User: How can a nanobody grip a mostly helical surface where a few hydrophobic side chains lie among many charged ones? The target is a DUF4406 domain-containing protein from Brachyspira.

Target sequence: MRKLKIYLSGAITGRENYKEEFEYAKIRIKDFEAKNNKKTDKEKIKLDVIVPCHYYLNKTGKWEDYLKNDIKMLVDCDCLIDIENGSENSKGAMLEKMICISLGIPVVSLSSFLKGYPIYRYTTTRLYIK

Starting nanobody: EVQLLESGGGEVQPGGSLRLSCAASGFTFSDYIMSWYRQAPGKQREWVSIIGRGGEAVYAESVKGRFTISRDNAKNTLYLQMSSLRAEDTAVYYCARHEYSDDGTGSFYSIKYWGQGTLVTVKP

This is the structural model for those sequences.
Amino acid sequence: MRKLKIYLSGAITGRENYKEEFEYAKIRIKDFEAKNNKKTDKEKIKLDVIVPCHYYLNKTGKWEDYLKNDIKMLVDCDCLIDIENGSENSKGAMLEKMICISLGIPVVSLSSFLKGYPIYRYTTTRLYIK
Amino acid sequence: EVQLLESGGGEVQPGGSLRLSCAASGFTFSDYIMSWYRQAPGKQREWVSIIGRGGEAVYAESVKGRFTISRDNAKNTLYLQMSSLRAEDTAVYYCARHEYSDDGTGSFYSIKYWGQGTLVTVKP
Repeated sequence: MRKLKIYLSGAITGRENYKEEFEYAKIRIKDFEAKNNKKTDKEKIKLDVIVPCHYYLNKTGKWEDYLKNDIKMLVDCDCLIDIENGSENSKGAMLEKMICISLGIPVVSLSSFLKGYPIYRYTTTRLYIK
Repeated sequence: EVQLLESGGGEVQPGGSLRLSCAASGFTFSDYIMSWYRQAPGKQREWVSIIGRGGEAVYAESVKGRFTISRDNAKNTLYLQMSSLRAEDTAVYYCARHEYSDDGTGSFYSIKYWGQGTLVTVKP
């Protein structure tokens, strides 16, 4: 069984429904996992979906402490999935992508992930192709 | 025709329990992500819970630990078991089908079909 730790990235600040958007993305990713694991000639996968600490911004903690913890979680993940909820306009989401690009951690959109099983193929291909 | 029909609403005392049902017809129920929403008087409709095709469920923070979403694909029925009910849970509850395809289209906001709603009243 192949295990992947996935960091979800998306816009949070100024979005009324950001929690719902992240939870929906988690469901879609788990549906992808379940569909893959029903196929008899496919390697089983386990997708461990990590949400950022920014998800809890209504707590009394400092922004920079949440960011430090998110960065620690992010750099320990196998892949960043962008949930495409306006994230192109989010400083936090853009920072996370830049960190991943600099570290060689794969960055994929949720829609691209769902279309072609890019995590499975990408991780396999990435390990053998620069 | 896609149809969603909620039932099981009613009046209940604080701390009480209710089980809502949503009977689905006109489509292959097991192929769809389903959700519950609610709308209190004078407020916007808000998400309560969502359940994936394989039974994975997530909840709004306000109901986590008190509500359980489930589905019976053989009966084409979506459920919401509500417990520890509070006055702020008073609302019309709606069943919703999420629109998407396996090739990655659709979002949290992609809902075309709603039920007519069932009223839950938690007495003061």

Reply: In general, it must cover the nonpolar atoms while leaving charges paired or in water. All structures and outcomes here are computed, with a modelled interface rather than an experiment deciding each verdict. Each variant is compared with the parent sequence, the best design so far, and its swaps carry forward only if it ranks higher. Numbering is sequential along each chain, not an antibody scheme.

User: What does p.Asp102Val + p.Phe108Val do in the binder's CDR3?

Reply: Predicted affinity falls sharply. Asp102 forms a salt bridge with target Lys35, and Phe108 rests against target Glu20 and Tyr24. Valines supply neither charge nor ring, and the variant has no reliable placement. Either loss could be responsible.

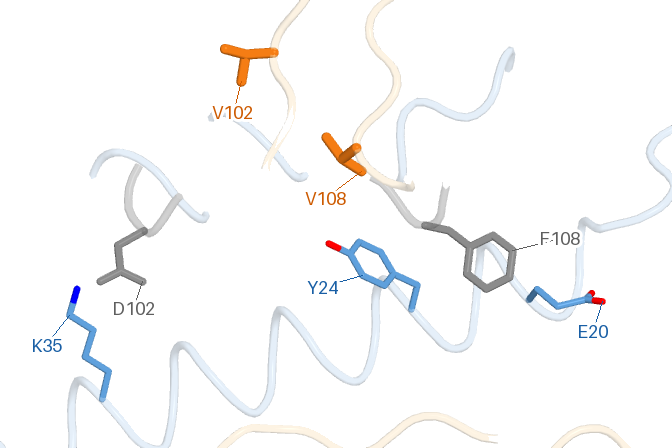
The swaps p.Asp102Val + p.Phe108Val overlaid on the parent pose, with old side chains gray, new ones orange, and target Glu20, Tyr24 and Lys35 blue. Each close-up shows one of several predicted models, with close polar atoms joined by dashes; the description keeps to bonds found in a majority of the models.

User: And p.Ile50Tyr + p.Glu99Met?

Reply: The calculation strongly disfavors it. Ile50 in CDR2 touches target Tyr24 and Ile27, while Glu99 in CDR3 has no stable partner. Tyrosine may crowd that hydrophobic patch, but no dependable complex emerges to show it.

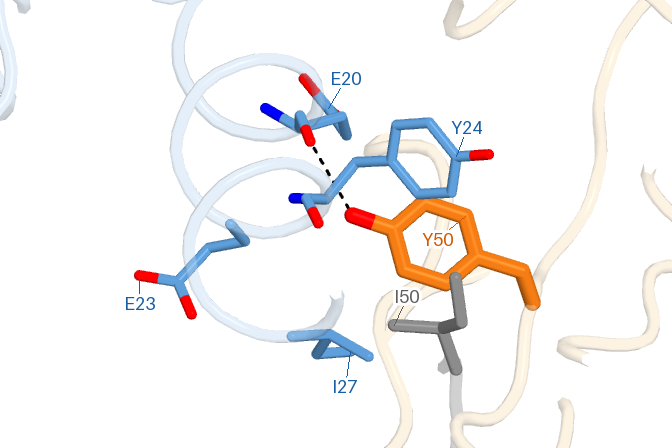
The swap p.Ile50Tyr near target Tyr24 and Ile27.

User: What about p.Asp103Asn + p.Tyr109Trp in CDR3?

Reply: It ranks far lower. Asp103 lies against target Lys115, and Tyr109 hydrogen-bonds to target Glu21. Removing the charge or the hydroxyl could matter, though the new pose is too uncertain to say.

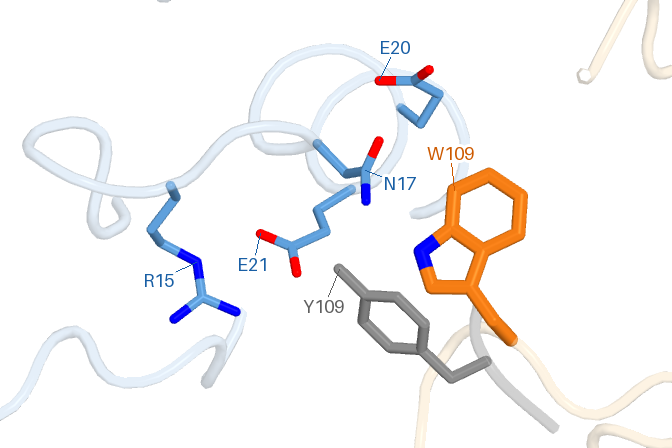
The swap p.Tyr109Trp near target Glu20 and Glu21.

User: How does p.Arg53Thr + p.Glu56Tyr fare in CDR2?

Reply: Predicted affinity rises, making this the parent sequence. Thr53 keeps the backbone hydrogen bond to target Asp31 and replaces arginine's salt bridge with another hydrogen bond. Tyr56 retains contact with target Ile27 and Lys30 and adds Lys26, its ring plausibly suiting the lysines' hydrocarbon stems. Elsewhere, Phe108 gains contact with target Glu21, while Ser101 and Tyr109 lose their hydrogen bonds. Neither swap can be credited alone.

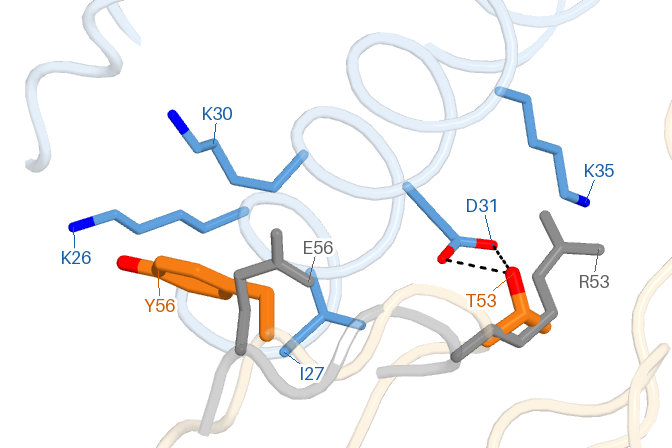
The swaps p.Arg53Thr + p.Glu56Tyr with target Lys26, Ile27, Lys30 and Asp31.

User: What comes of p.Ile33Leu + p.Tyr109His?

Reply: The pair is computed to be unfavorable. In CDR1, Leu33 meets target Tyr24, Ile27 and Arg28, as isoleucine does. Binder position 109 trades target Glu20 for Asn17 and Glu21, hydrogen-bonding to the latter. These contacts do not explain the decline.

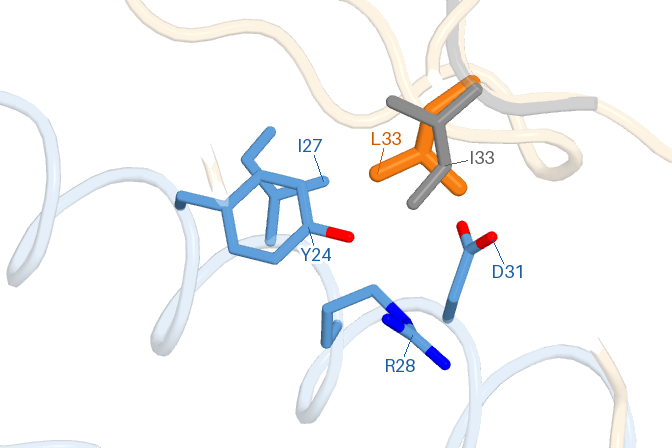
The swap p.Ile33Leu beside target Tyr24, Ile27 and Arg28.

User: And p.Tyr100Ile + p.Tyr109Leu in CDR3?

Reply: This variant ranks higher, and both swaps carry forward. Ile100 gives up tyrosine's contact with target Arg28, while position 109 moves from target Glu20 to Tyr24. Leucine against an aromatic ring is a plausible hydrophobic gain, although its contribution is not isolated.

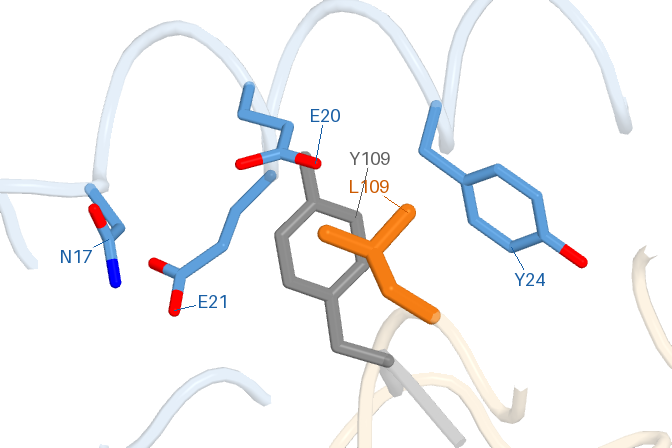
The swap p.Tyr109Leu with target Glu20, Glu21 and Tyr24.

User: What happens with p.Gly52Arg in CDR2?

Reply: Predicted affinity drops steeply. Gly52 only grazes target Ile27 and Asp31, and with arginine the binder cannot be placed confidently. There is probably no room for a long side chain, despite the nearby acid.

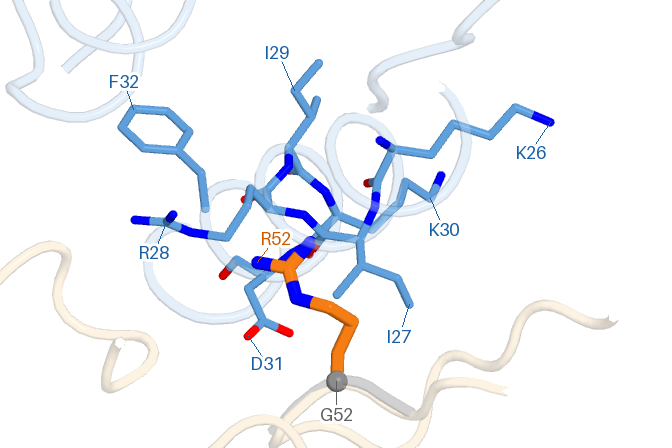
The swap p.Gly52Arg overlaid on the parent pose, near target Ile27 and Asp31.

User: How about p.Tyr56Trp + p.Leu109Met?

Reply: The calculation disfavors it. Trp56 touches target Lys26 as well as Ile27 and Lys30, tyrosine's partners in the current parent sequence. Met109 contacts target Glu20 instead of Tyr24. The larger ring may fit less well, or leaving Tyr24 may be costly.

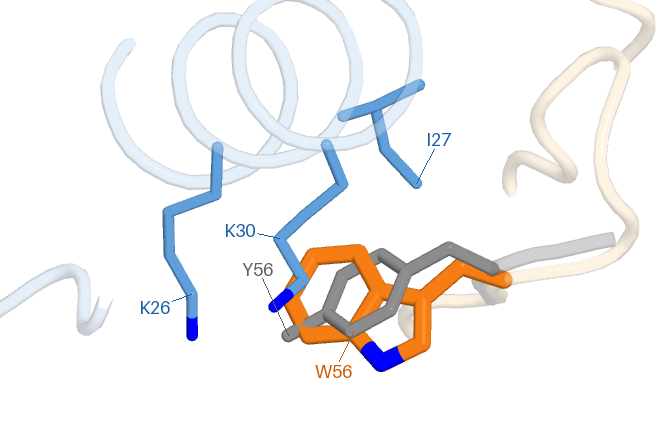
The swap p.Tyr56Trp beside target Lys26, Ile27 and Lys30.

User: And p.Tyr56Thr alone?

Reply: It ranks lower. Threonine still reaches target Ile27 and Lys30, but presumably covers them less fully than a flat ring.

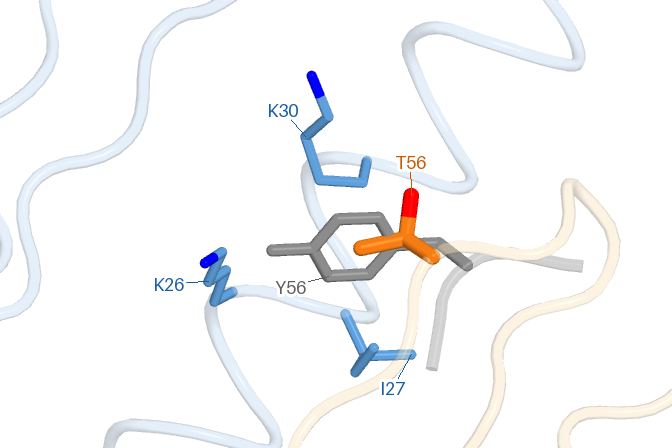
The swap p.Tyr56Thr beside target Lys26, Ile27 and Lys30.

User: What does p.Leu109Phe do?

Reply: Predicted affinity falls. Phenylalanine loses leucine's contact with target Tyr24 and finds no lasting replacement. The binder's framework Tyr37 also loses a hydrogen bond to target Glu20. Shape seems to matter here beyond hydrophobicity.

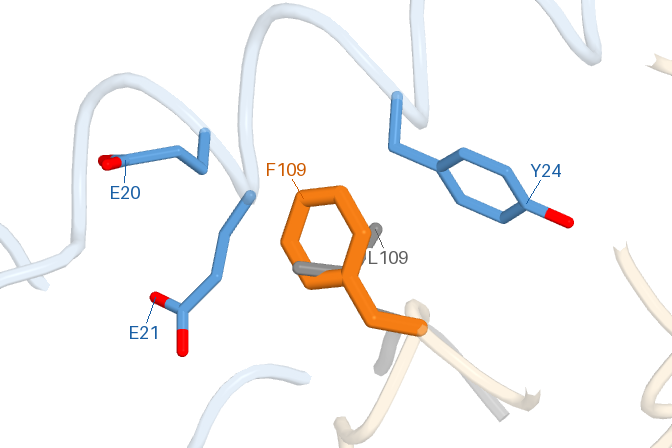
The swap p.Leu109Phe near target Glu20, Glu21 and Tyr24.

User: What about p.Tyr56Leu + p.Leu109Ser?

Reply: It is computed to be strongly unfavorable. Leu56 keeps target Ile27 and Lys30, but Ser109 lets go of target Tyr24. In the framework, Tyr37 loses its bond to target Glu20, and Trp47 its contact with target Glu23. New contacts from binder Ile33 and Ser101 apparently cannot compensate. Serine may be too small and polar, though losing the ring at 56 could contribute.

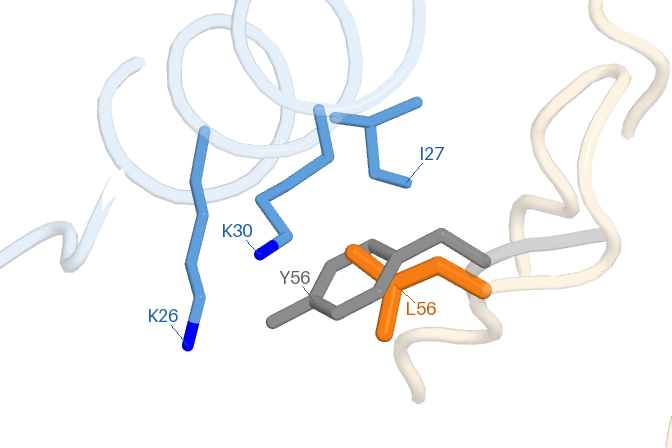
The swap p.Tyr56Leu beside target Lys26, Ile27 and Lys30.

User: How does p.Ser101Pro fare in CDR3?

Reply: The calculation favors it, so it joins the parent sequence. Serine has no consistent partner and proline only brushes target Arg28, but binder Gly106 gains a backbone hydrogen bond to that arginine. Proline restricts the backbone and may hold the loop in a suitable shape.

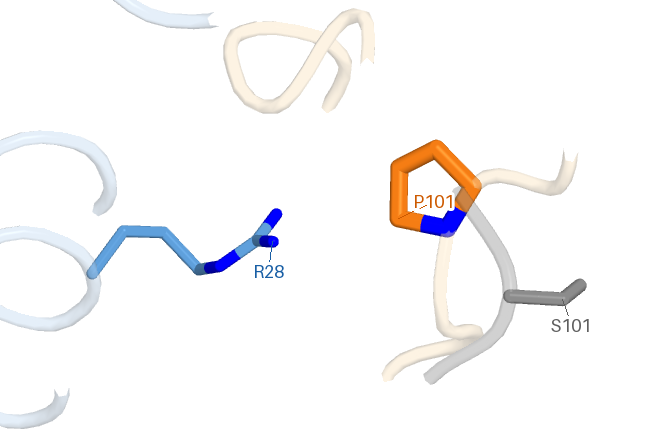
The swap p.Ser101Pro near target Arg28.

User: And p.Val58Thr in CDR2?

Reply: Predicted affinity is essentially unchanged, so valine stays. Similarly shaped threonine keeps the contacts with target Glu23 and Ile27, and binder Ile50 also reaches Glu23. A hydroxyl appears tolerable here.

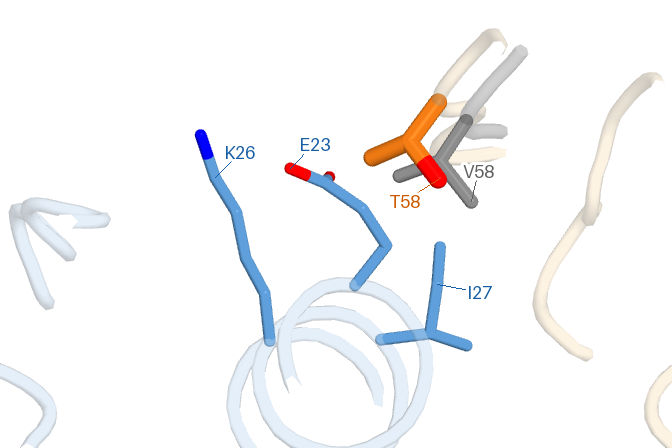
The swap p.Val58Thr with target Glu23, Lys26 and Ile27.

User: What comes of p.Gly52Arg + p.Gly106Ser?

Reply: It ranks far lower. Gly52 sits close to target Ile27 and Asp31, and Gly106 bonds to target Arg28, but the variant has no trustworthy pose. Arg52 is heavily disfavored alone, so serine's effect remains unknown.

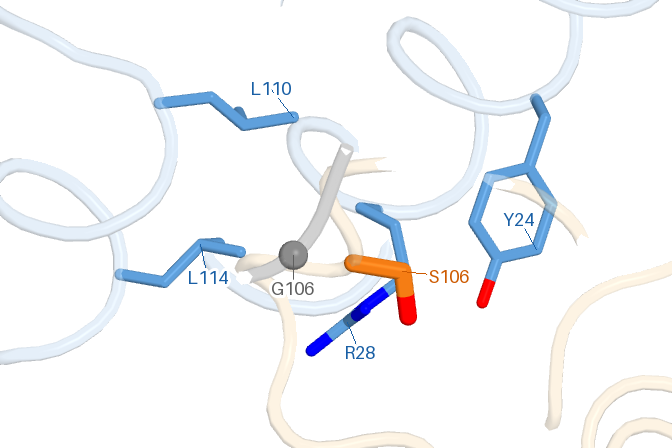
The swap p.Gly106Ser overlaid on the parent pose, near target Tyr24, Arg28 and Leu110.

User: How about p.Phe108Val + p.Leu109Met?

Reply: The ranking holds about level, and the parent sequence stays. Phe108 now only skims target Tyr24 and Glu84, and valine still skims Tyr24, so there seems little to lose. Met109 keeps leucine's current contacts with target Glu20 and Tyr24. Both swaps appear in earlier disfavored pairs, suggesting that their partners or the surrounding loop matter there.

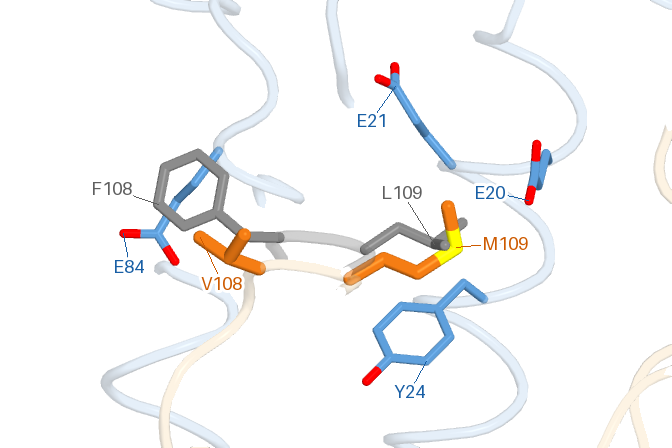
The swaps p.Phe108Val + p.Leu109Met with target Glu20, Tyr24 and Glu84.

User: What does p.Gly52Tyr + p.Ser107Leu do?

Reply: Predicted affinity falls a long way. Ser107 in CDR3 rests on target Leu110, and the variant's contacts cannot be read reliably. Bulk at binder position 52 may again collide with target Ile27 and Asp31, although Leu107 could share the blame.

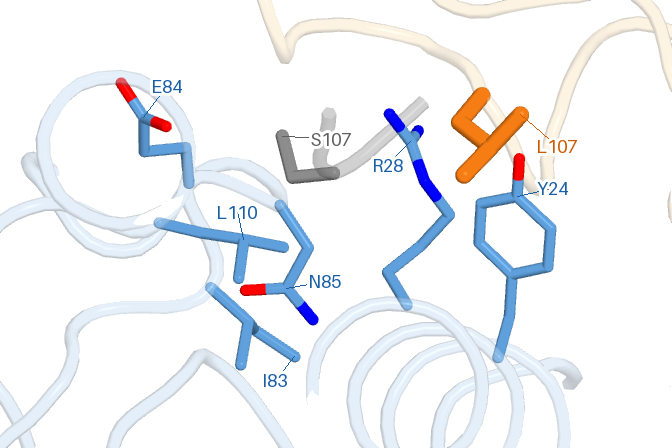
The swap p.Ser107Leu overlaid on the parent pose, near target Ile83, Glu84 and Leu110.

User: And p.Ile33Trp + p.Ile51Lys?

Reply: The calculation heavily disfavors this variant. Trp33 keeps target Ile27 and Arg28 but exchanges Tyr24 for Asp31, while Lys51 in CDR2 loses isoleucine's faint touch on target Ile27. The binder shifts: CDR2 gains hydrogen bonds to target Asp31 and Lys35, but framework Tyr37 and Trp47 leave target Glu20. Tryptophan's bulk may drive the shift, though the new charge could too.

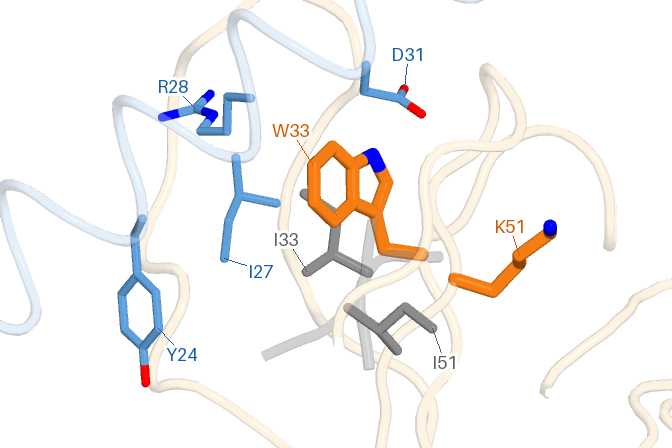
The swaps p.Ile33Trp + p.Ile51Lys with target Tyr24, Ile27, Arg28 and Asp31.

User: Which design ranks highest overall?

Reply: The one carrying p.Arg53Thr + p.Glu56Tyr + p.Tyr100Ile + p.Ser101Pro + p.Tyr109Leu. It ranks far above the start, with a confidently predicted interface.

Final sequence: EVQLLESGGGEVQPGGSLRLSCAASGFTFSDYIMSWYRQAPGKQREWVSIIGTGGYAVYAESVKGRFTISRDNAKNTLYLQMSSLRAEDTAVYYCARHEIPDDGTGSFLSIKYWGQGTLVTVKP

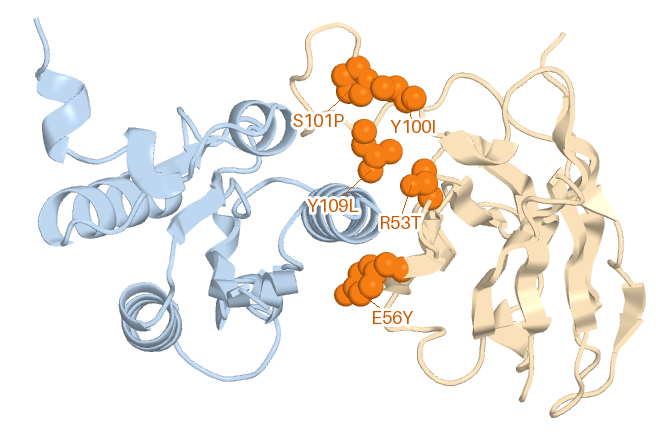
The final complex, with the target pale blue, the binder pale orange, and side chains that differ from the start as orange spheres.

User: So what does this target want from a binder?

Reply: The predictions favor nonpolar cover for target Tyr24 and Ile27, surrounded by hydrogen bonds. Binder Ile33, Ile50, Val58 and Leu109 supply aliphatic surface, His98 meets target Tyr24, and Tyr56 spans target Ile27 and Lys30. Around them, binder Tyr37, Thr53 and the Gly106 backbone bond to target Glu20, Asp31 and Arg28, respectively. Framework Trp47 lies against target Glu20 and Glu23, and binder Ser107 against target Leu110.

On the binder, the calculation prefers tyrosine at 56, proline at 101, probably for loop shape, and leucine at 109. It tolerates threonine at 58, and methionine at 109 alongside Val108. It disfavors bulk in place of Gly52, threonine at 56 and phenylalanine at 109. Large aromatics at 33 or 50 and serine at 109 also look risky, though that evidence comes only from paired swaps.